# Shaping a Nanobody Against a GRAM Domain-Containing Protein

The starting design is a nanobody that lies across a helix and neighboring strands of a GRAM domain-containing protein from Pseudoalteromonas. All structures and binding effects here are computed; none is measured.

Target: MTAPLTSHATIQIGAMRSDGQLSLNEQGLSFKPASKSLSLGVLKIALSEVSQVELCLAKGAGFMPISEQAMRVTLNTGKQYEFVLAEQESWVIAINNLLN

Starting nanobody: QVQLVESGGGLVQAGGSLRLSCAASGNIPDVRLVGWYRQTPGSQRELVATIVINKRRNAGNTNYVDSVKGRFTISGDNAKNTVYLQMSSLKPEDTAVYYCNLVQYDPSLGEFVRYWGQGTQVTVSS

The predicted pose of the binder on its target:
């Protein structure tokens, strides 16, 4: 991948959901929350910390979109982040292309 | 260009099993996303299962929709560029046309491209 990716995304960590902007470059993933009132600061995940990146299905809060595909990032520690975004398939492929 | 050929569909009684195959030919990269989708008349295609193939890591990360977890298994054979969907404990509601889908990055185009097969019918009788 020759150019960084950026997209609006919703991060899901357990019961917590936050809208923001997800970015990918050769250093890793960065999520910047849209609302400064949330306790979630800028999240940065180095590629070296990533164990797996895969497609998954995530259920929307109180609504059930029929094709709710998401991207799950699993760290070497076992911690998981789920991102609901447009073009999650492209992101999964792009991150996997950067993993060795 | 990539071509996908599905096979293995047919008629089976409820509780039975089928194995679908999706053979890919053409320019197949090290990293790609392969999935099985299904469609009934009058509905949109529904994701069933996906596998992320990364030949450099020998990884085959899989994901399934809830309605097929524990009954369907997606797997790959990188030597044959073929992905399988093993379906067991089939139910009448699994009746559909099953489509193979492949997504890959094309560096010559600088963009992601998607390929579909022509589909294979699965019919589960009660």
């Amino acid at each position: 991948m020759t150019a960084p990716l950026t997209s609006h995304a919703t991060i899901q960590i357990g019961a917590m959901r936050s809208d923001g902007q997800l970015s990918l470059n050769e250093q890793g993933l960065s999520f910047k929350p849209a609302s400064k009132s949330l306790s979630l600061g800028v999240l940065k995940i180095a590629l070296s910390e990533v164990s797996q990146v895969e497609l998954c299905l995530a259920k929307g809060a109180g609504f059930m979109p029929i094709s709710e595909q998401a991207m799950r990032v699993t760290l070497n520690t076992g911690k998981q982040y789920e991102f609901v975004l447009a073009e999650q398939e492209s992101w999964v492929i792009a991150i996997n292309n950067l993993l060795n | 260009q990539v071509q996908l050929v599905e096979s293995g569909g047919g008629l089976v009684q409820a509780g039975g099993s089928l194995r679908l195959s999706c053979a890919a030919s053409g320019n197949i990269p090290d990293v790609r996303l392969v999935g099985w989708y299904r469609q009934t008349p009058g509905s949109q295609r529904e994701l069933v299962a996906t596998i992320v193939i990364n030949k450099r890591r020998n990884a085959g990360n899989t994901n399934y929709v809830d309605s097929v977890k524990g009954r369907f298994t997606i797997s790959g054979d990188n030597a044959k560029n073929t992905v399988y969907l093993q379906m067991s404990s089939l139910k009448p509601e699994d009746t559909a046309v099953y489509y193979c889908n492949l997504v890959q990055y094309d560096p010559s185009l600088g963009e992601f491209v998607r390929y579909w097969g022509q589909g294979t019918q699965v019919t589960v009788s009660s």

Residues are numbered sequentially along each chain, without an antibody numbering scheme.

On the target's helix, the binder's V31 and L33 (CDR1) and V103 and F112 (CDR3) gather around I93, while its V52 (CDR2) meets V92 and its R114 (CDR3) forms a salt bridge with E89. The binder's R56 and R57 (CDR2) hydrogen-bond to target backbone, and its framework lies along the strand around the target's L55.

## 1. R56D/R57S/Y105W

The calculation strongly disfavors R56D/R57S/Y105W, and no reliable pose emerges. The binder's R56 had bonded to the backbone of the target's N97, and R57 to that of S51 and N100, while Y105 in CDR3 only grazed the helix. Shorter side chains probably cannot span those distances.

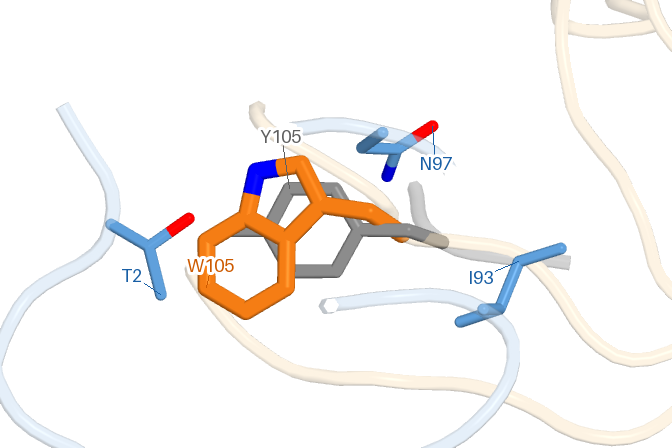
Y105W near the target's T2, I93 and N97, with the old side chain gray, the new one orange and target residues blue. Dashes in these pictures mark polar contacts in a single prediction; the text goes by what most predictions agree on, which may be fewer bonds.

## 2. V52Y/F112T

V52Y/F112T greatly underperforms the starting design in silico, and its placement is uncertain. Tyrosine may crowd the target's V92, where valine fitted, while threonine offers less surface than phenylalanine to the target's S90 and I93.

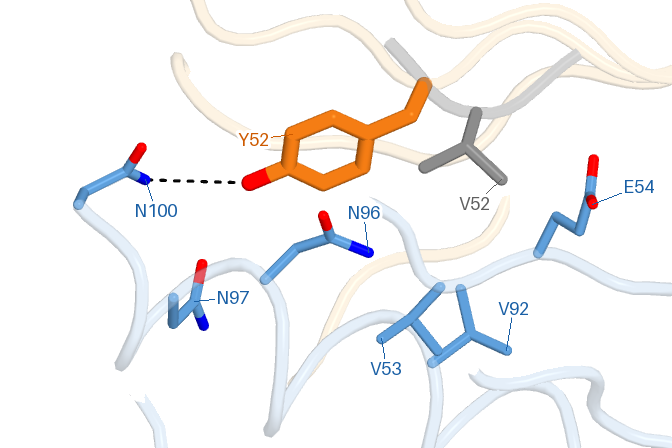
V52Y beside the target's V92, N96 and N97.

## 3. R57T/F112H

With R57T/F112H, predicted affinity decreases. No dependable pose is found, but threonine lacks arginine's reach toward the target's S51 and N100, and histidine is a more polar cover for its I93. Either could matter.

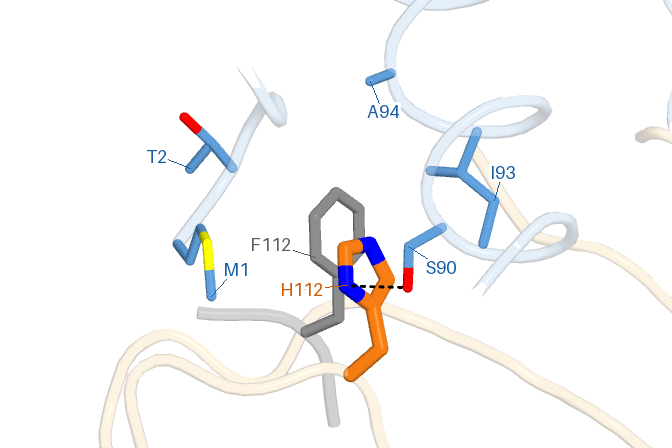
F112H beside the target's S90, I93 and A94.

## 4. D30S/V52L/P107I

D30S/V52L/P107I is favored by the calculation and becomes the running best. Leucine keeps the contact with the target's V92, perhaps filling the space more fully. In CDR1, S30 brushes the target's N100, where aspartate had no lasting contact; position 107 in CDR3 finds no steady partner before or after.

Elsewhere, the binder's N54 (CDR2) gains a hydrogen bond to the target's N100 and R56 settles against that residue, while T50 leaves the target's L55. No single swap can be credited.

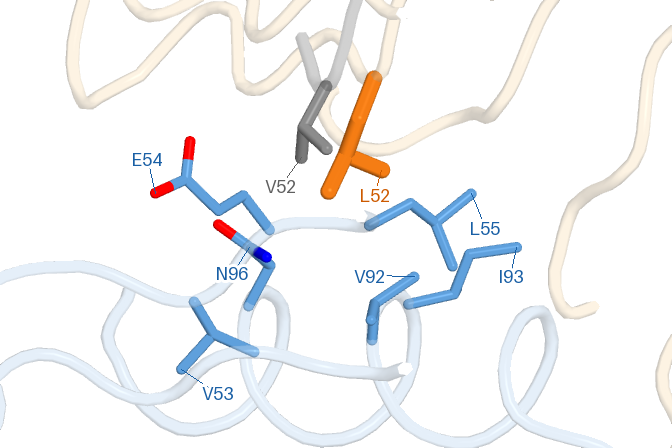
V52L among the target's L55, V92, I93 and N96.

## 5. L33W/Y105W

L33W/Y105W is predicted to weaken binding sharply and yields no trustworthy pose. The binder's L33 sat among the target's L55, E89 and I93, a space that may be too tight for tryptophan. The second swap also enlarges Y105, which rested on the target's T2.

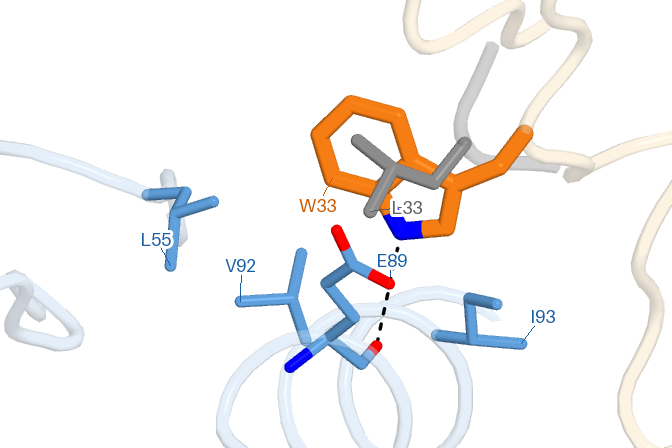
L33W among the target's L55, E89, V92 and I93.

## 6. L52R/Y105R/F112Q

By the score, L52R/Y105R/F112Q is far inferior to the running best. Its pose is unresolved. Charged or polar groups replace side chains that lay against the target's V92, T2 and I93, plausibly sacrificing hydrophobic contact.

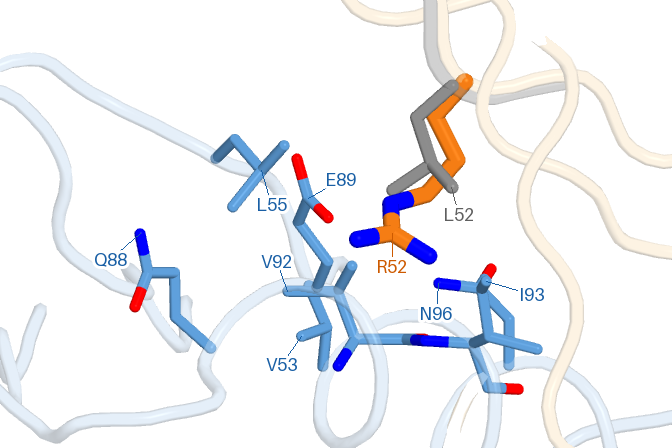
L52R, laid onto the earlier pose, near the target's L55, V92 and I93.

## 7. R56V/Y105H

R56V/Y105H leaves predicted affinity about the same and is not carried forward. Valine lies against the target's N100 as arginine did, suggesting that this contact needs no charge. Histidine only skims the target's T2, I93 and N97, so tyrosine's firmer contact with T2 seems dispensable.

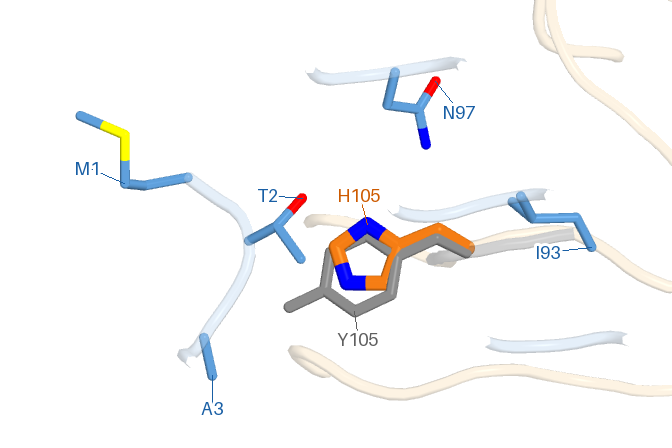
Y105H near the target's T2, I93 and N97.

## 8. L52T/R57I/R114Y

Predicted affinity falls steeply with L52T/R57I/R114Y, and the binder cannot be placed with confidence. Threonine offers the target's V92 less nonpolar surface, isoleucine has no side-chain donor for the backbone of S51, and tyrosine cannot form a salt bridge with E89.

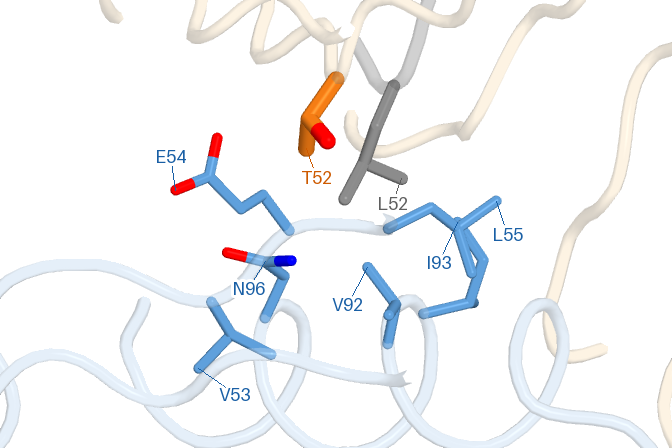
L52T beside the target's L55, V92 and I93.

## 9. R56Y/R57I/Q104W

R56Y/R57I/Q104W underperforms the running best by a wide margin in silico, without a credible pose. Both CDR2 arginines go, one from the target's N100 and the other from S51 and L99. Tryptophan adds bulk in CDR3, where glutamine scarcely met the target's I93. The recurring loss of R57 is a likely contributor.

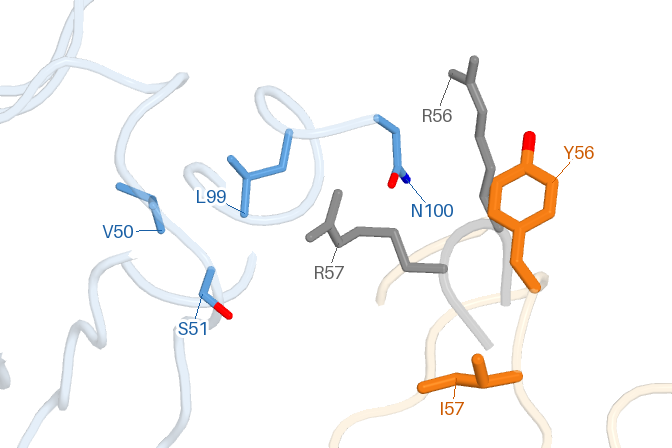
R57I and R56Y, laid onto the earlier pose, near the target's S51, L99 and N100.

## 10. R56K/V103R

R56K/V103R is predicted to strengthen binding and becomes the running best. Lysine preserves the contact with the target's N100. Position 103 trades valine's contact with the target's I93 for an arginine that lies along E89 and forms a salt bridge with it, replacing the bridge from the binder's R114.

The binder's F112 also gains contact with the target's A94, and framework N63 with C56. Combining packing with charge pairing may explain the gain, though neither swap is tested alone.

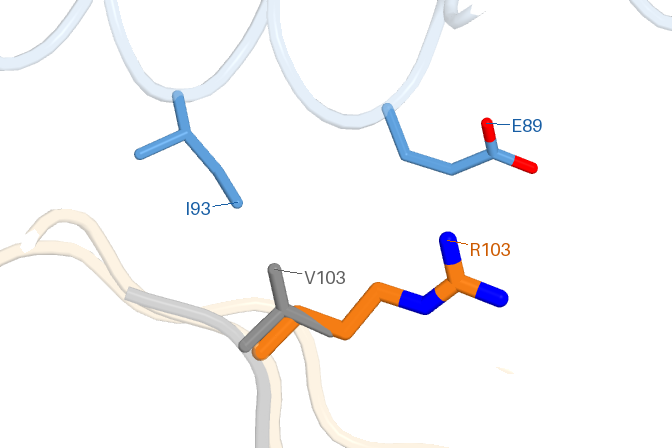
V103R beside the target's E89 and I93.

## 11. K56D/F112I

The calculation disfavors K56D/F112I, even though aspartate adds a hydrogen bond to the target's N100. Isoleucine still meets the target's S90 and I93 but loses A94, and the binder's N63 no longer packs against C56. The lost packing may outweigh the new bond.

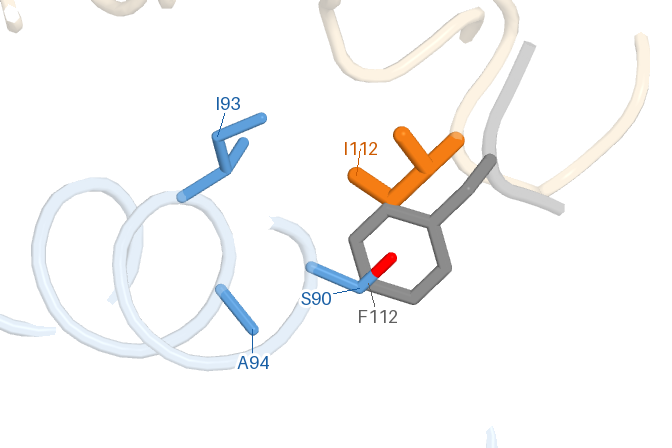
F112I beside the target's S90, I93 and A94.

## 12. L52F/R57Y

L52F/R57Y is markedly inferior by the score and finds no convincing pose. Phenylalanine may be too bulky beside the target's V92, and tyrosine may not reproduce arginine's bond to the backbone of the target's S51.

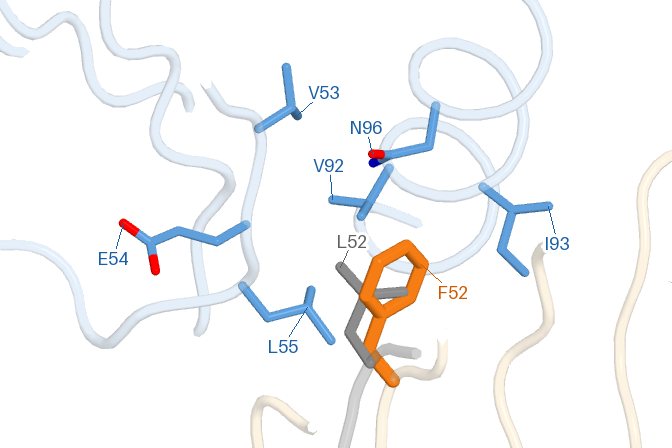
L52F among the target's L55, V92, I93 and N96.

## 13. V31Y/K56N/F112W

For V31Y/K56N/F112W, predicted affinity decreases greatly, and the binder docks differently. Position 31 abandons the target's I93, N96 and N97 for T2, and position 56 loses N100. Tryptophan keeps the target's S90 but exchanges I93 and A94 for L5, E87 and W91. The larger rings may not fit the original arrangement.

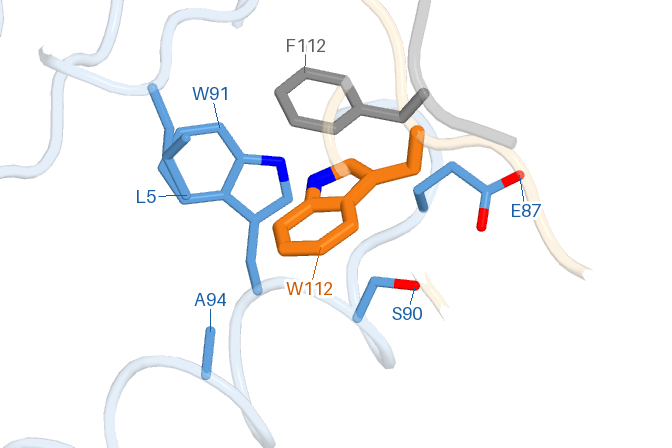
F112W near the target's L5, E87, S90 and W91, with the old binder laid onto the new pose.

## 14. V31T/L33I/F112Y

Conservative as it looks, V31T/L33I/F112Y is heavily disfavored by the calculation. Threonine keeps the target's I93 and hydrogen-bonds to N97 but loses N96; isoleucine adds V92; tyrosine loses A94. The binder also gains framework contact with the target's Q69 and a salt bridge from R103 to E87. These contacts do not explain so large a decline.

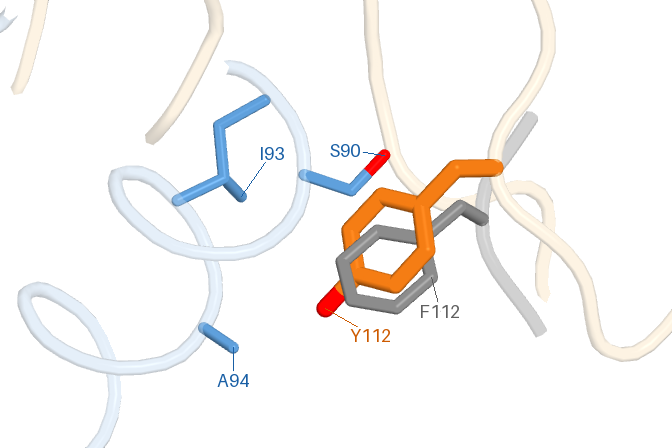
F112Y beside the target's S90, I93 and A94.

## 15. N54P/K56V/Y105V

N54P/K56V/Y105V is predicted to weaken binding severely, leaving the pose in doubt. Proline removes the binder's hydrogen bonds from N54 to the target's N96 and N100 and may distort CDR2. Since valine was tolerated at 56 in variant 7, suspicion falls more on the proline or on shrinking Y105, which touched the target's T2.

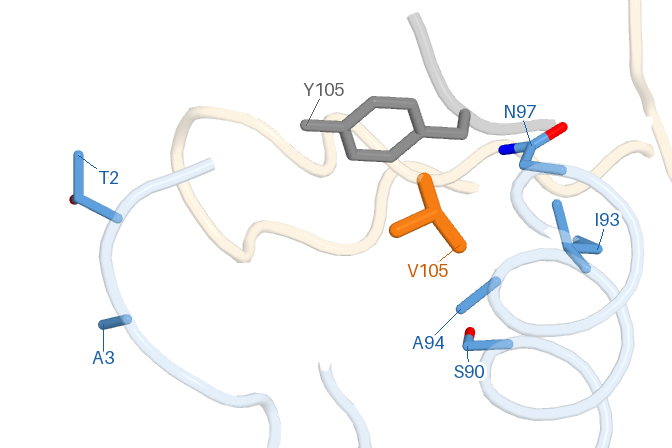
Y105V near the target's T2, I93 and N97.

## 16. L33H/R57S

In silico, L33H/R57S falls far short of the running best, and the pose shifts. Histidine hydrogen-bonds to the target's E89 but gives up L55, while serine holds neither S51 nor L99. The binder's L52 gains the target's L55 and I93, but V31 loses I93 and N97, and N54 loses N96. The new contacts apparently do not compensate.

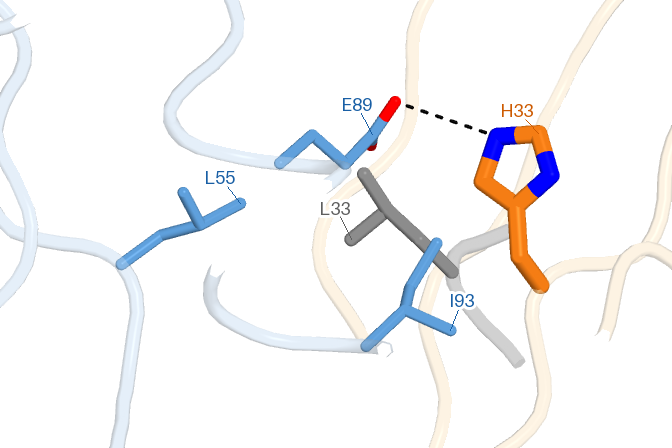
L33H beside the target's L55, E89 and I93.

## 17. L33D/N54P

L33D/N54P is much inferior by the score, with no reliable pose. Aspartate would put negative charge beside the target's E89 and the nonpolar L55 and I93, while proline again removes the side chain that bonded to N96 and N100.

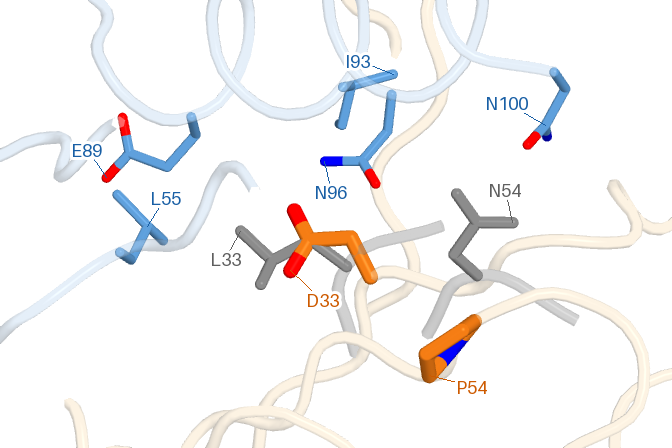
L33D and N54P, laid onto the earlier pose, near the target's E89, I93, N96 and N100.

## What the target wants

The best design is variant 10, which carries D30S/V52L/R56K/V103R/P107I. It greatly outperforms the starting design in silico, although its predicted interface is only moderately confident.

Final nanobody: QVQLVESGGGLVQAGGSLRLSCAASGNIPSVRLVGWYRQTPGSQRELVATILINKKRNAGNTNYVDSVKGRFTISGDNAKNTVYLQMSSLKPEDTAVYYCNLRQYDISLGEFVRYWGQGTQVTVSS

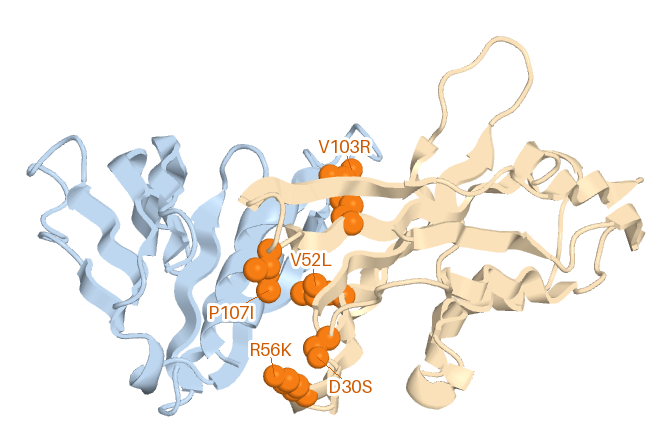
The final complex, with the target pale blue, the binder pale orange and side chains that differ from the start as orange spheres.

The predictions favor closely fitted nonpolar side chains on the target's helix: the binder's V31, L33 and F112 around I93, and L52 against V92. Around these they favor polar anchors, with R103 pairing with the target's E89, N54 bonding to N96 and N100, and R57 reaching the backbone of S51. Framework N61 and N63 bond to the backbone of the target's L55, though no variant tests them. Binder positions 56 and 105 tolerate some change.

Because the swaps always come in groups, lessons about single positions remain inferences. The calculations argue against replacing the binder's R57, L33 or F112, even conservatively, against aromatic or polar side chains at 52, and against proline at 54. An added hydrogen bond is no assurance of stronger predicted binding when the packing around it is lost.